Shaping a minibinder for a DUF1330 protein

The target, a DUF1330 domain-containing protein from Alphaproteobacteria: MSGNQSINAKIRDLAKAYDQWGAQAPTLAQWRAIVERPAAQPLTLINFFKFRQLAKYSGCLFSSSKGQTGQEAFGQYAAVSMPAMEAAGGRFLHVAPVAGVFVGPAEDWDMVAIGHYPDLAAFYALYENKAYQAAYGHRVAACERQKVLVSG

The starting design, a 64-residue minibinder: MSDDKDKRAAKAYAAFVKLLQKEDRDPDEVERLFDEVMEMAKGVRPGPAIASFADFFMDEFRKQ

Co-folded model of the target and the binder:
């Protein structure tokens, strides 16, 4: 096989790796949009998160009696994802609370995280990382909703 | 830049997050570990991300 796999196979494999997360994972069309970018072109992901008050894990009737907040569950995800991002060759440009909307309709977000990837290989090195994939459930449990914009 | 320093900083951050989850955490221990994480974040490649995430979670802790 040449250095490039079938675009369709790449899309299928990525989508399958995250399909259990439903609306908290990219759609096939959203994966295709990433995979069809020029391989050497940098990309920036602008992530907005709204945290649940209490984390909600799929298939779990109860957390511990102490209850884990959404923000605490997100911390568990970040403990894995932040080192994985750096190991993949990416870096975070900005991580901070969302203070509000300066122009436009009101939007309610808790956190913004902006991650930069020098190329698609770095993006794949993160999203295909098995430890990252295993930790993604904490992000889903943490978030009432999320939005990720691709820029660059 | 040292891969070993990067790993130690990330490990300290993970320990800080884990401490924040304990019901009986000692607030003085939380403050000390937070300060340690912030110091270890200086001059390492993941440092800005570590500092930003740690600060975000510490802010929730200080609310109660």
């Amino acid at each position: 096989m040449s250095g490039n796999q079938s675009i369709n196979a790449k899309i299928r494999d990525l989508a399958k790796a995250y399909d259990q997360w439903g609306a908290q994972a990219p759609t096939l069309a959203q994966w295709r949009a990433i995979v069809e970018r020029p391989a050497a072109q940098p990309l920036t992901l602008i992530n907005f998160f709204k945290f649940r008050q209490l984390a909600k894990y799929s298939g779990c009737l109860f957390s511990s009696s102490k209850g884990q907040t959404g923000q605490e569950a997100f911390g568990q995800y970040a403990a894995v994802s932040m080192p994985a991002m750096e190991a993949a060759g990416g870096r975070f440009l900005h991580v901070a609370p969302v203070a509000g909307v300066f122009v436009g309709p009101a939007e309610d977000w808790d956190m913004v995280a902006i991650g930069h990837y020098p190329d698609l290989a770095a993006f794949y090195a993160l999203y295909e990382n098995k430890a990252y994939q295993a930790a993604y459930g904490h992000r889903v449990a943490a978030c009432e909703r999320q939005k990720v914009l691709v820029s660059g | 830049m040292s891969d070993d320093k990067d790993k130690r900083a990330a490990k300290a951050y993970a320990a800080f997050v884990k401490l924040l989850q304990k019901e009986d955490r000692d607030p003085d221990e939380v403050e000390r570990l937070f300060d340690e994480v912030m110091e270890m974040a200086k001059g390492v490649r993941p440092g800005p991300a570590i500092a930003s995430f740690a600060d975000f979670f510490m802010d929730e802790f200080r609310k109660q």

The site combines a helical stretch of the target, from Q71 to E86, with nearby loops and strand residues such as F92, V95 and M111. All structures and outcomes here are predictions from computation, with no experimental test behind them. Each trial is compared with the reference, the best design so far. Replacements are always in the binder, and target residues are identified as such.

1. Q: The starting design has no reliable pose, so Q21, in its first helix, has no contacts to assign. What does Q21A do?

A: Predicted binding is improved, and Q21A is carried forward. A pose emerges in which A21 only grazes target Q68, E72 and Q76. Such faint contacts explain little, though a small side chain may let the helix settle against the target.

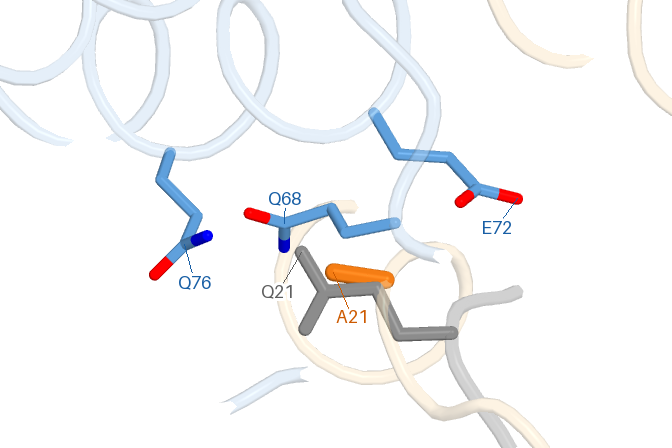
Q21A near target Q68, E72 and Q76, with the old side chain gray, the new one orange and target residues blue. Throughout, dashed lines are the polar contacts of just the one model drawn; the discussion ignores those that don't recur across predictions.

2. Q: A10, also in the first helix, rests against target P83. How does A10H fare?

A: It is computed to be favorable and joins the reference. H10 keeps the P83 contact, reaches target M82 and hydrogen bonds to target E86. Histidine probably suits this spot because its ring can cover nonpolar surface while offering a polar edge to the acid. The gain comes despite some lost packing at binder A49, F56 and F57.

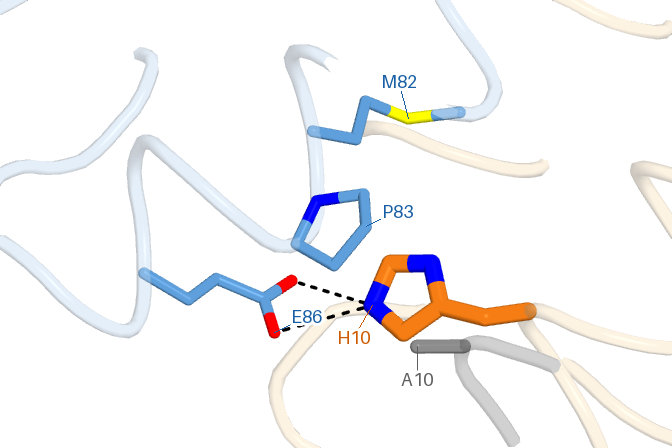
A10H with target M82, P83 and E86.

3. Q: In the first helix, A14 brushes target A79 and V17 sits on target G75, while loop residue R25 forms a salt bridge with target E72. What follows from A14V/V17M/R25A?

A: Predicted binding is reduced, so the reference stands. V14 makes only glancing contact, M17 extends to target A79, and A25 has no lasting partner. The salt bridge is gone, as is the bond from H10 to target E86. These polar losses may outweigh the added packing, but no single replacement can be blamed.

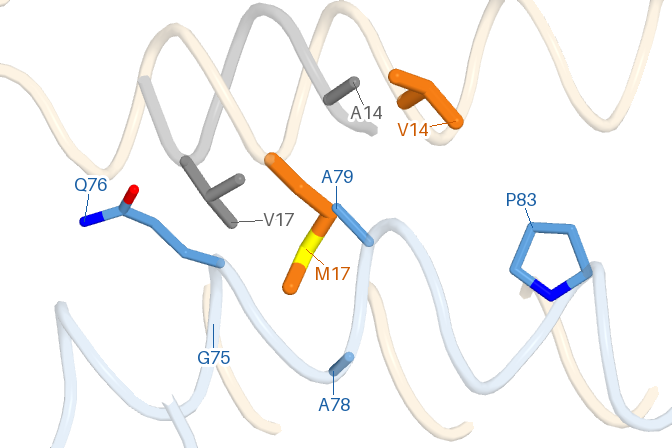
V17M and A14V with target G75, Q76, A78, A79 and P83.

4. Q: F53, in the third helix, lies among target A78, M82, F92, V95 and M111. What is the effect of F53I?

A: The replacement is computed to be unfavorable and is dropped. Of those partners, I53 retains only M82 and V95. Isoleucine is hydrophobic too, but its shorter, branched shape seems unable to span the space between the target's helix and strands.

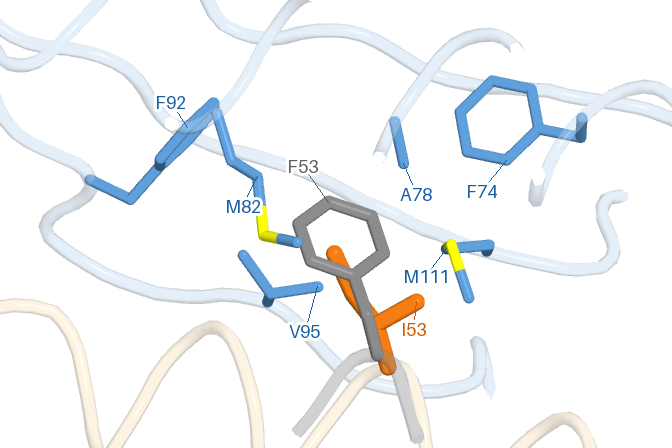
F53I with target F74, A78, M82, F92, V95 and M111.

5. Q: Y13, in the first helix, covers target A78, A79 and M82 and hydrogen bonds to the backbone of target G75. What happens with Y13F?

A: Predicted binding is improved, and F13 stays. The ring keeps its packing without the hydrogen bond. Elsewhere, binder S52 bonds to the backbone of target V95, and F53 trades target A78 and F92 for F74. The hydroxyl may have cost more to remove from water than its bond repaid.

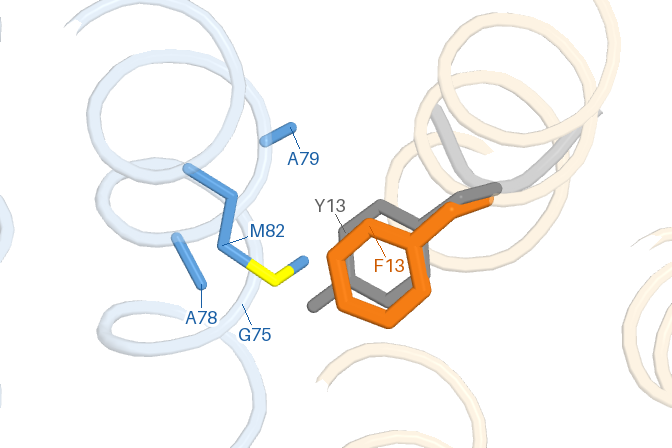
Y13F with target G75, A78, A79 and M82.

6. Q: F57, in the third helix, leans on target Q71, F74 and G75. Where does F57M lead?

A: Predicted binding is essentially unchanged, and the reference keeps F57. M57 touches only target G75, but small gains appear elsewhere, including binder V17 against target Q76 and F53 against target A78. These may compensate, and an aromatic ring appears to be optional here.

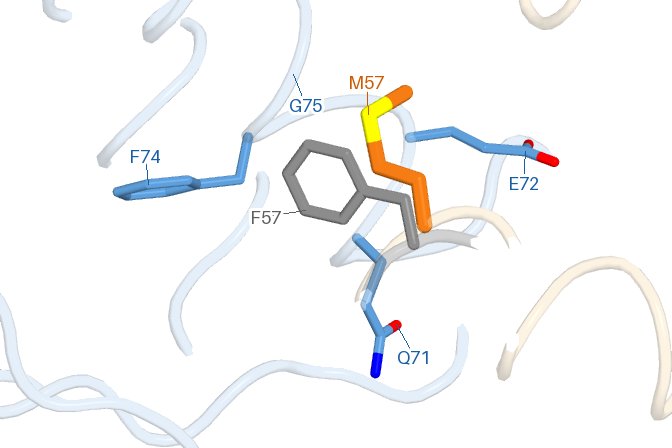
F57M with target Q71, E72, F74 and G75.

7. Q: With F57 still against target Q71, F74 and G75, what does F57K do?

A: It is computed to be strongly unfavorable and is discarded. The model no longer places the binder reliably. Lysine is long and flexible, like the tolerated methionine, so the likely problem is its charge beside the nonpolar surface of target F74 and G75.

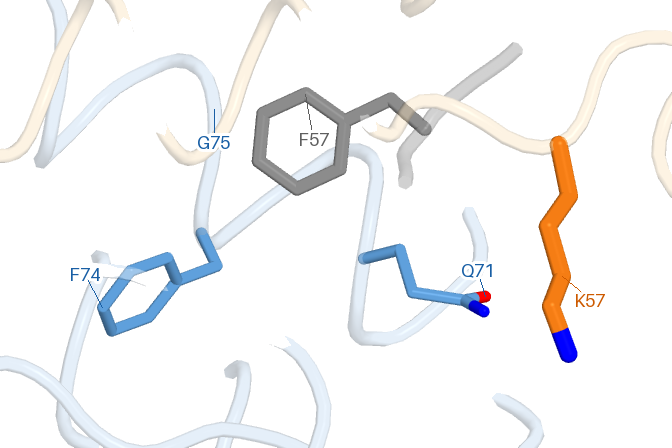
F57K overlaid on the reference pose, with target Q71, F74 and G75.

8. Q: The ring of F13 lies across target A78, A79 and M82. How does F13L compare?

A: Predicted binding is greatly reduced, and F13 remains. L13 just grazes target M82 and loses both alanines. Tyrosine and phenylalanine each covered this patch, which suggests that the shallow surface left by small target side chains needs a broad ring to fill it.

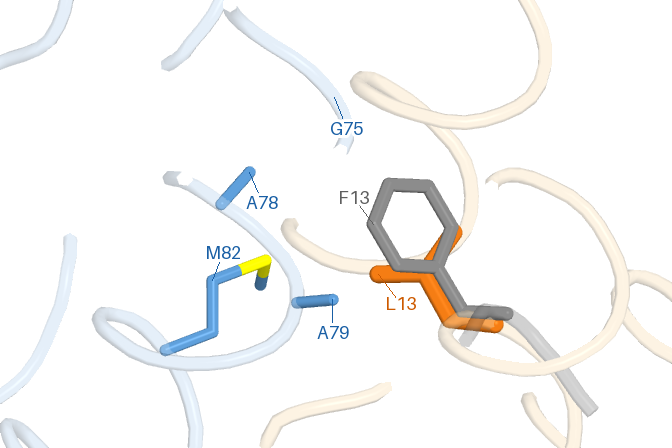
F13L with target G75, A78, A79 and M82.

9. Q: V17 meets target G75. In the third helix, A49 meets target F92, and F56 contacts target F51, Q71, P97 and M111. What comes of V17W/A49R/F56Y?

A: The combination is computed to be highly unfavorable and is set aside. No dependable pose remains to inspect. Every replacement adds bulk at an existing contact, and arginine adds charge as well, so crowding is plausible. Their separate effects are unknown.

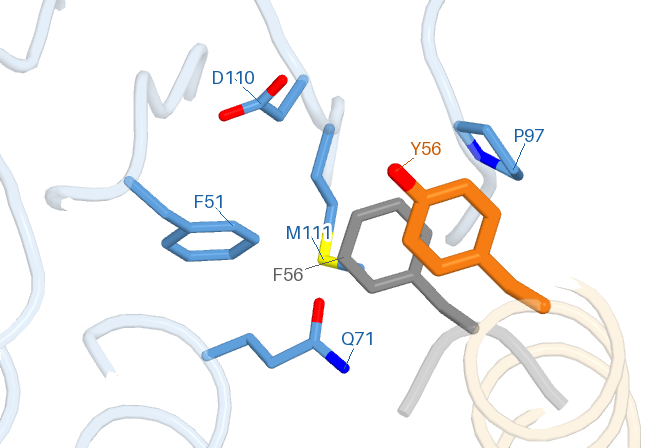
F56Y with target F51, Q71, P97, D110 and M111.

10. Q: F53 now nestles among target F74, M82, V95 and M111. What is the result of F53D?

A: Predicted binding is sharply reduced, leaving the reference as it was. The binder's placement becomes uncertain. Aspartate would bring a short, charged side chain into a hydrophobic pocket, probably losing packing and paying to shed water. That fits the milder setback with isoleucine, which was at least nonpolar.

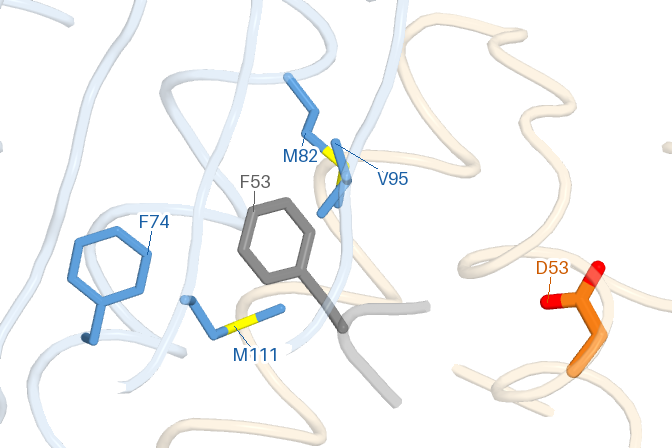
F53D overlaid on the reference pose, with target F74, M82, V95 and M111.

11. Q: I50, in the third helix, touches target M82. What does I50F bring?

A: This replacement is computed to be very unfavorable, and I50 is retained. F50 still touches only M82, while neighboring F53 leaves target F74 for A78 and F92. The larger ring may disturb the fit around it, though the contacts do not account for so large a drop.

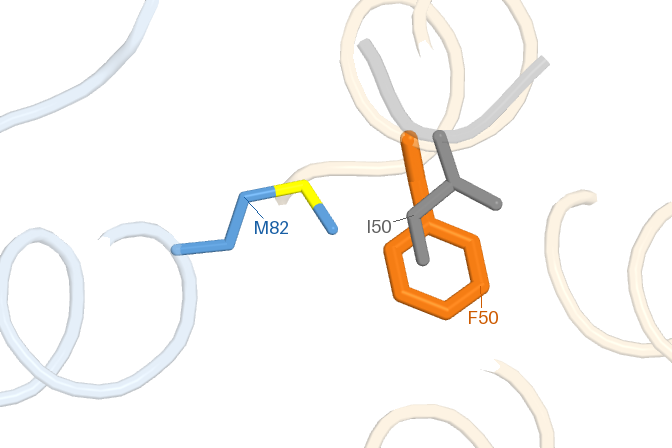
I50F with target M82.

12. Q: P46, in the loop before the third helix, sits against target E86. How does P46M fare?

A: Predicted binding is improved, and M46 enters the reference. It keeps the E86 contact and extends to target M85 and F92. Binder R45 also settles against E86, and F56 against target D110. A flexible, nonpolar side chain apparently reaches a hydrophobic patch that proline cannot.

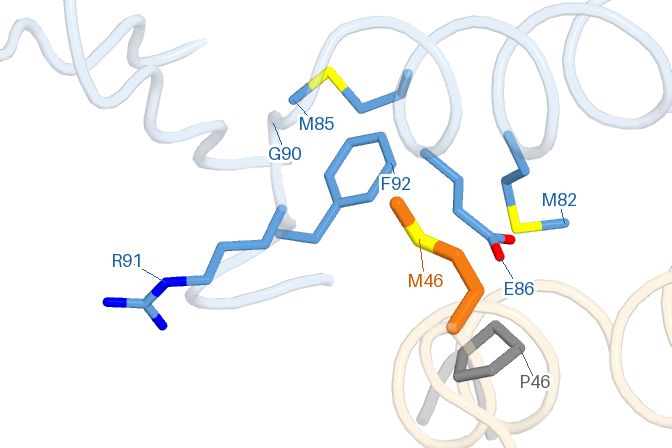
P46M with target M82, M85, E86, G90, R91 and F92.

13. Q: M46 contacts target M85, E86 and F92. What happens with M46W?

A: The change is computed to be unfavorable, so methionine stays. W46 keeps those partners and adds target M82, G90 and R91, while binder R45 loses its packing against E86. The rigid ring may displace its neighbor, and a wider footprint need not mean a better fit.

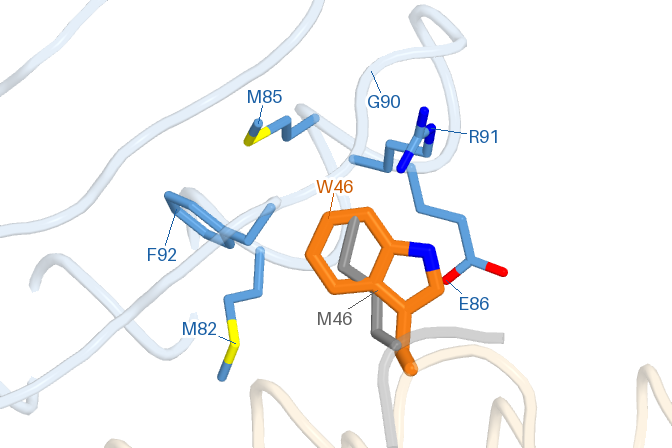
M46W with target M82, M85, E86, G90, R91 and F92.

14. Q: Loop residue R45 lies against target E86 and forms a salt bridge with it. What does R45K do?

A: Predicted binding is about the same, and the reference keeps arginine. K45 still lies against E86, without the salt bridge. That particular bridge seems to contribute little, or a nearby positive charge may be enough.

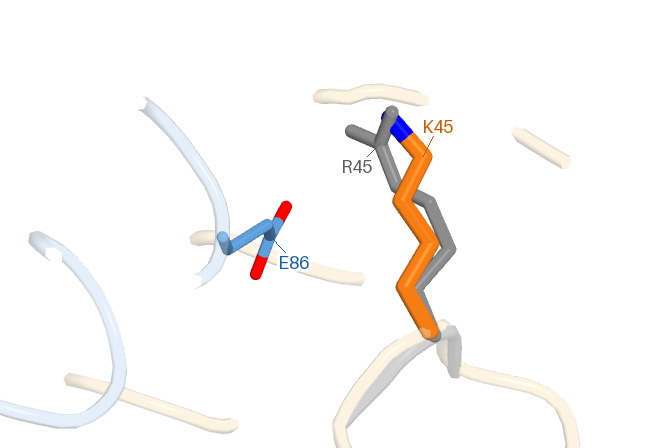
R45K with target E86.

15. Q: F13 covers target A78, A79 and M82, S52 touches target V95, and F53 contacts target F74, M82, V95 and M111. What follows from F13L/S52A/F53I?

A: Predicted binding is heavily reduced, and none of these is kept. L13 scarcely reaches target M82, I53 touches only target A78, and A52 stays on V95. Binder I50 also loses M82. F13L and F53I were each unfavorable alone, so losing both rings is a likely explanation, while the effect of S52A remains unresolved.

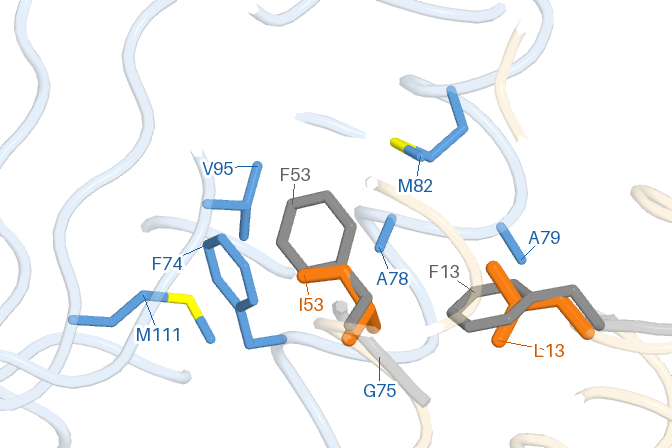
F53I and F13L with target F74, G75, A78, A79, M82, V95 and M111.

16. Q: H10 rests on target M82 and P83 and hydrogen bonds to target E86. What is the effect of H10A in the current reference?

A: The reversal is computed to be strongly unfavorable, and H10 remains. A10 only brushes P83, and binder M46 slips off target M85 and F92. This agrees with trial 2 and suggests that histidine also helps hold the nearby loop against the target.

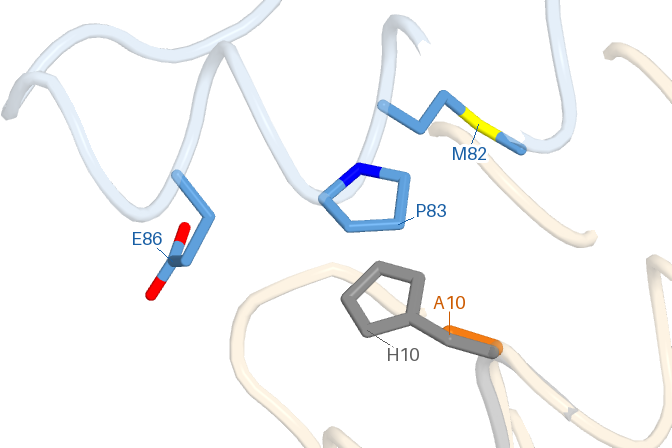
H10A with target M82, P83 and E86.

17. Q: F57 sits on target Q71, F74 and G75. How does F57Y compare?

A: Predicted binding is reduced, so the replacement is dropped. Y57 keeps Q71 and G75 and hydrogen bonds to the G75 backbone, but it loses F74, and binder F56 loses target D110. As at position 13, a hydroxyl bonded to this backbone seems not to repay its cost. Taken with methionine and lysine, the result points to a nonpolar preference at 57.

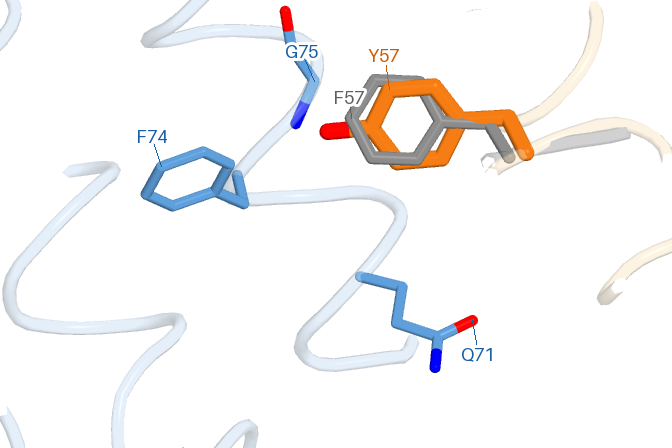
F57Y with target Q71, F74 and G75.

18. Q: Along the third helix, F56 contacts target F51, Q71, P97, D110 and M111, F57 meets target Q71, F74 and G75, and E60 touches target Q71. What comes of F56M/F57M/E60D?

A: The set is computed to be favorable and is carried forward. M56 lies on target A96, P97 and M111, and M57 on target Q71 and G75. D60 touches Q71 and hydrogen bonds to target T69, although it sits near the like charge of target E72. Binder Q64 gains a hydrogen bond to E72. Flexible methionines may let the end of the helix settle into these polar contacts. F57M alone was neutral in an earlier reference, and no single replacement can be credited here.

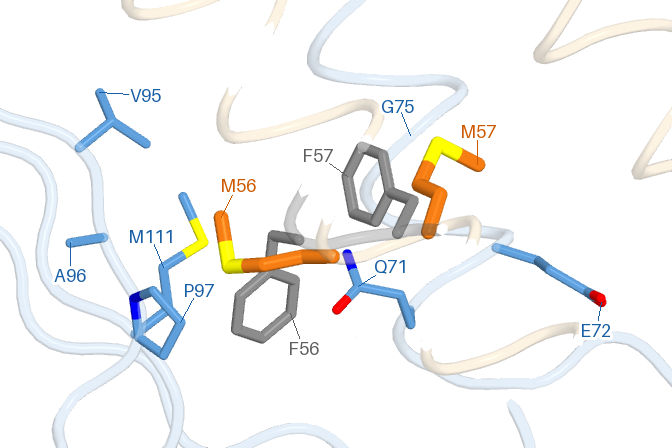
F56M and F57M with target Q71, E72, G75, V95, A96, P97 and M111.

The best design overall carries A10H/Y13F/Q21A/P46M/F56M/F57M/E60D. Its interface is modelled with confidence, and its predicted binding is greatly improved over the start.

The final sequence: MSDDKDKRAHKAFAAFVKLLAKEDRDPDEVERLFDEVMEMAKGVRMGPAIASFADMMMDDFRKQ

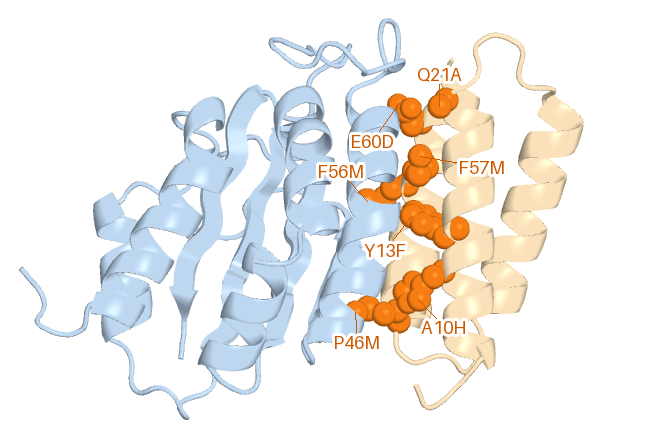
The final complex, with the target pale blue, the binder pale orange and side chains that differ from the start shown as orange spheres.

For this target, the predictions favor a hydrophobic center built around M82. The binder does best with phenylalanine at 13, across target A78, A79 and M82, and at 53, between the target's helix and strands. Histidine at 10 combines packing with a bond to target E86, and methionine at 46 reaches target M85 and F92. Position 57 takes a nonpolar side chain, either phenylalanine or methionine. Alanine is preferred to glutamine at 21, and isoleucine to phenylalanine at 50.

At the edges, arginine and lysine serve about equally at 45. R25 pairs with target E72, and M56 and D60 belong to a favorable set, but none of these was tested alone. The predictions argue against shrinking the rings at 13 and 53, putting aspartate at 53 or lysine at 57, adding tyrosine hydroxyls beside target G75, and enlarging 46 to tryptophan.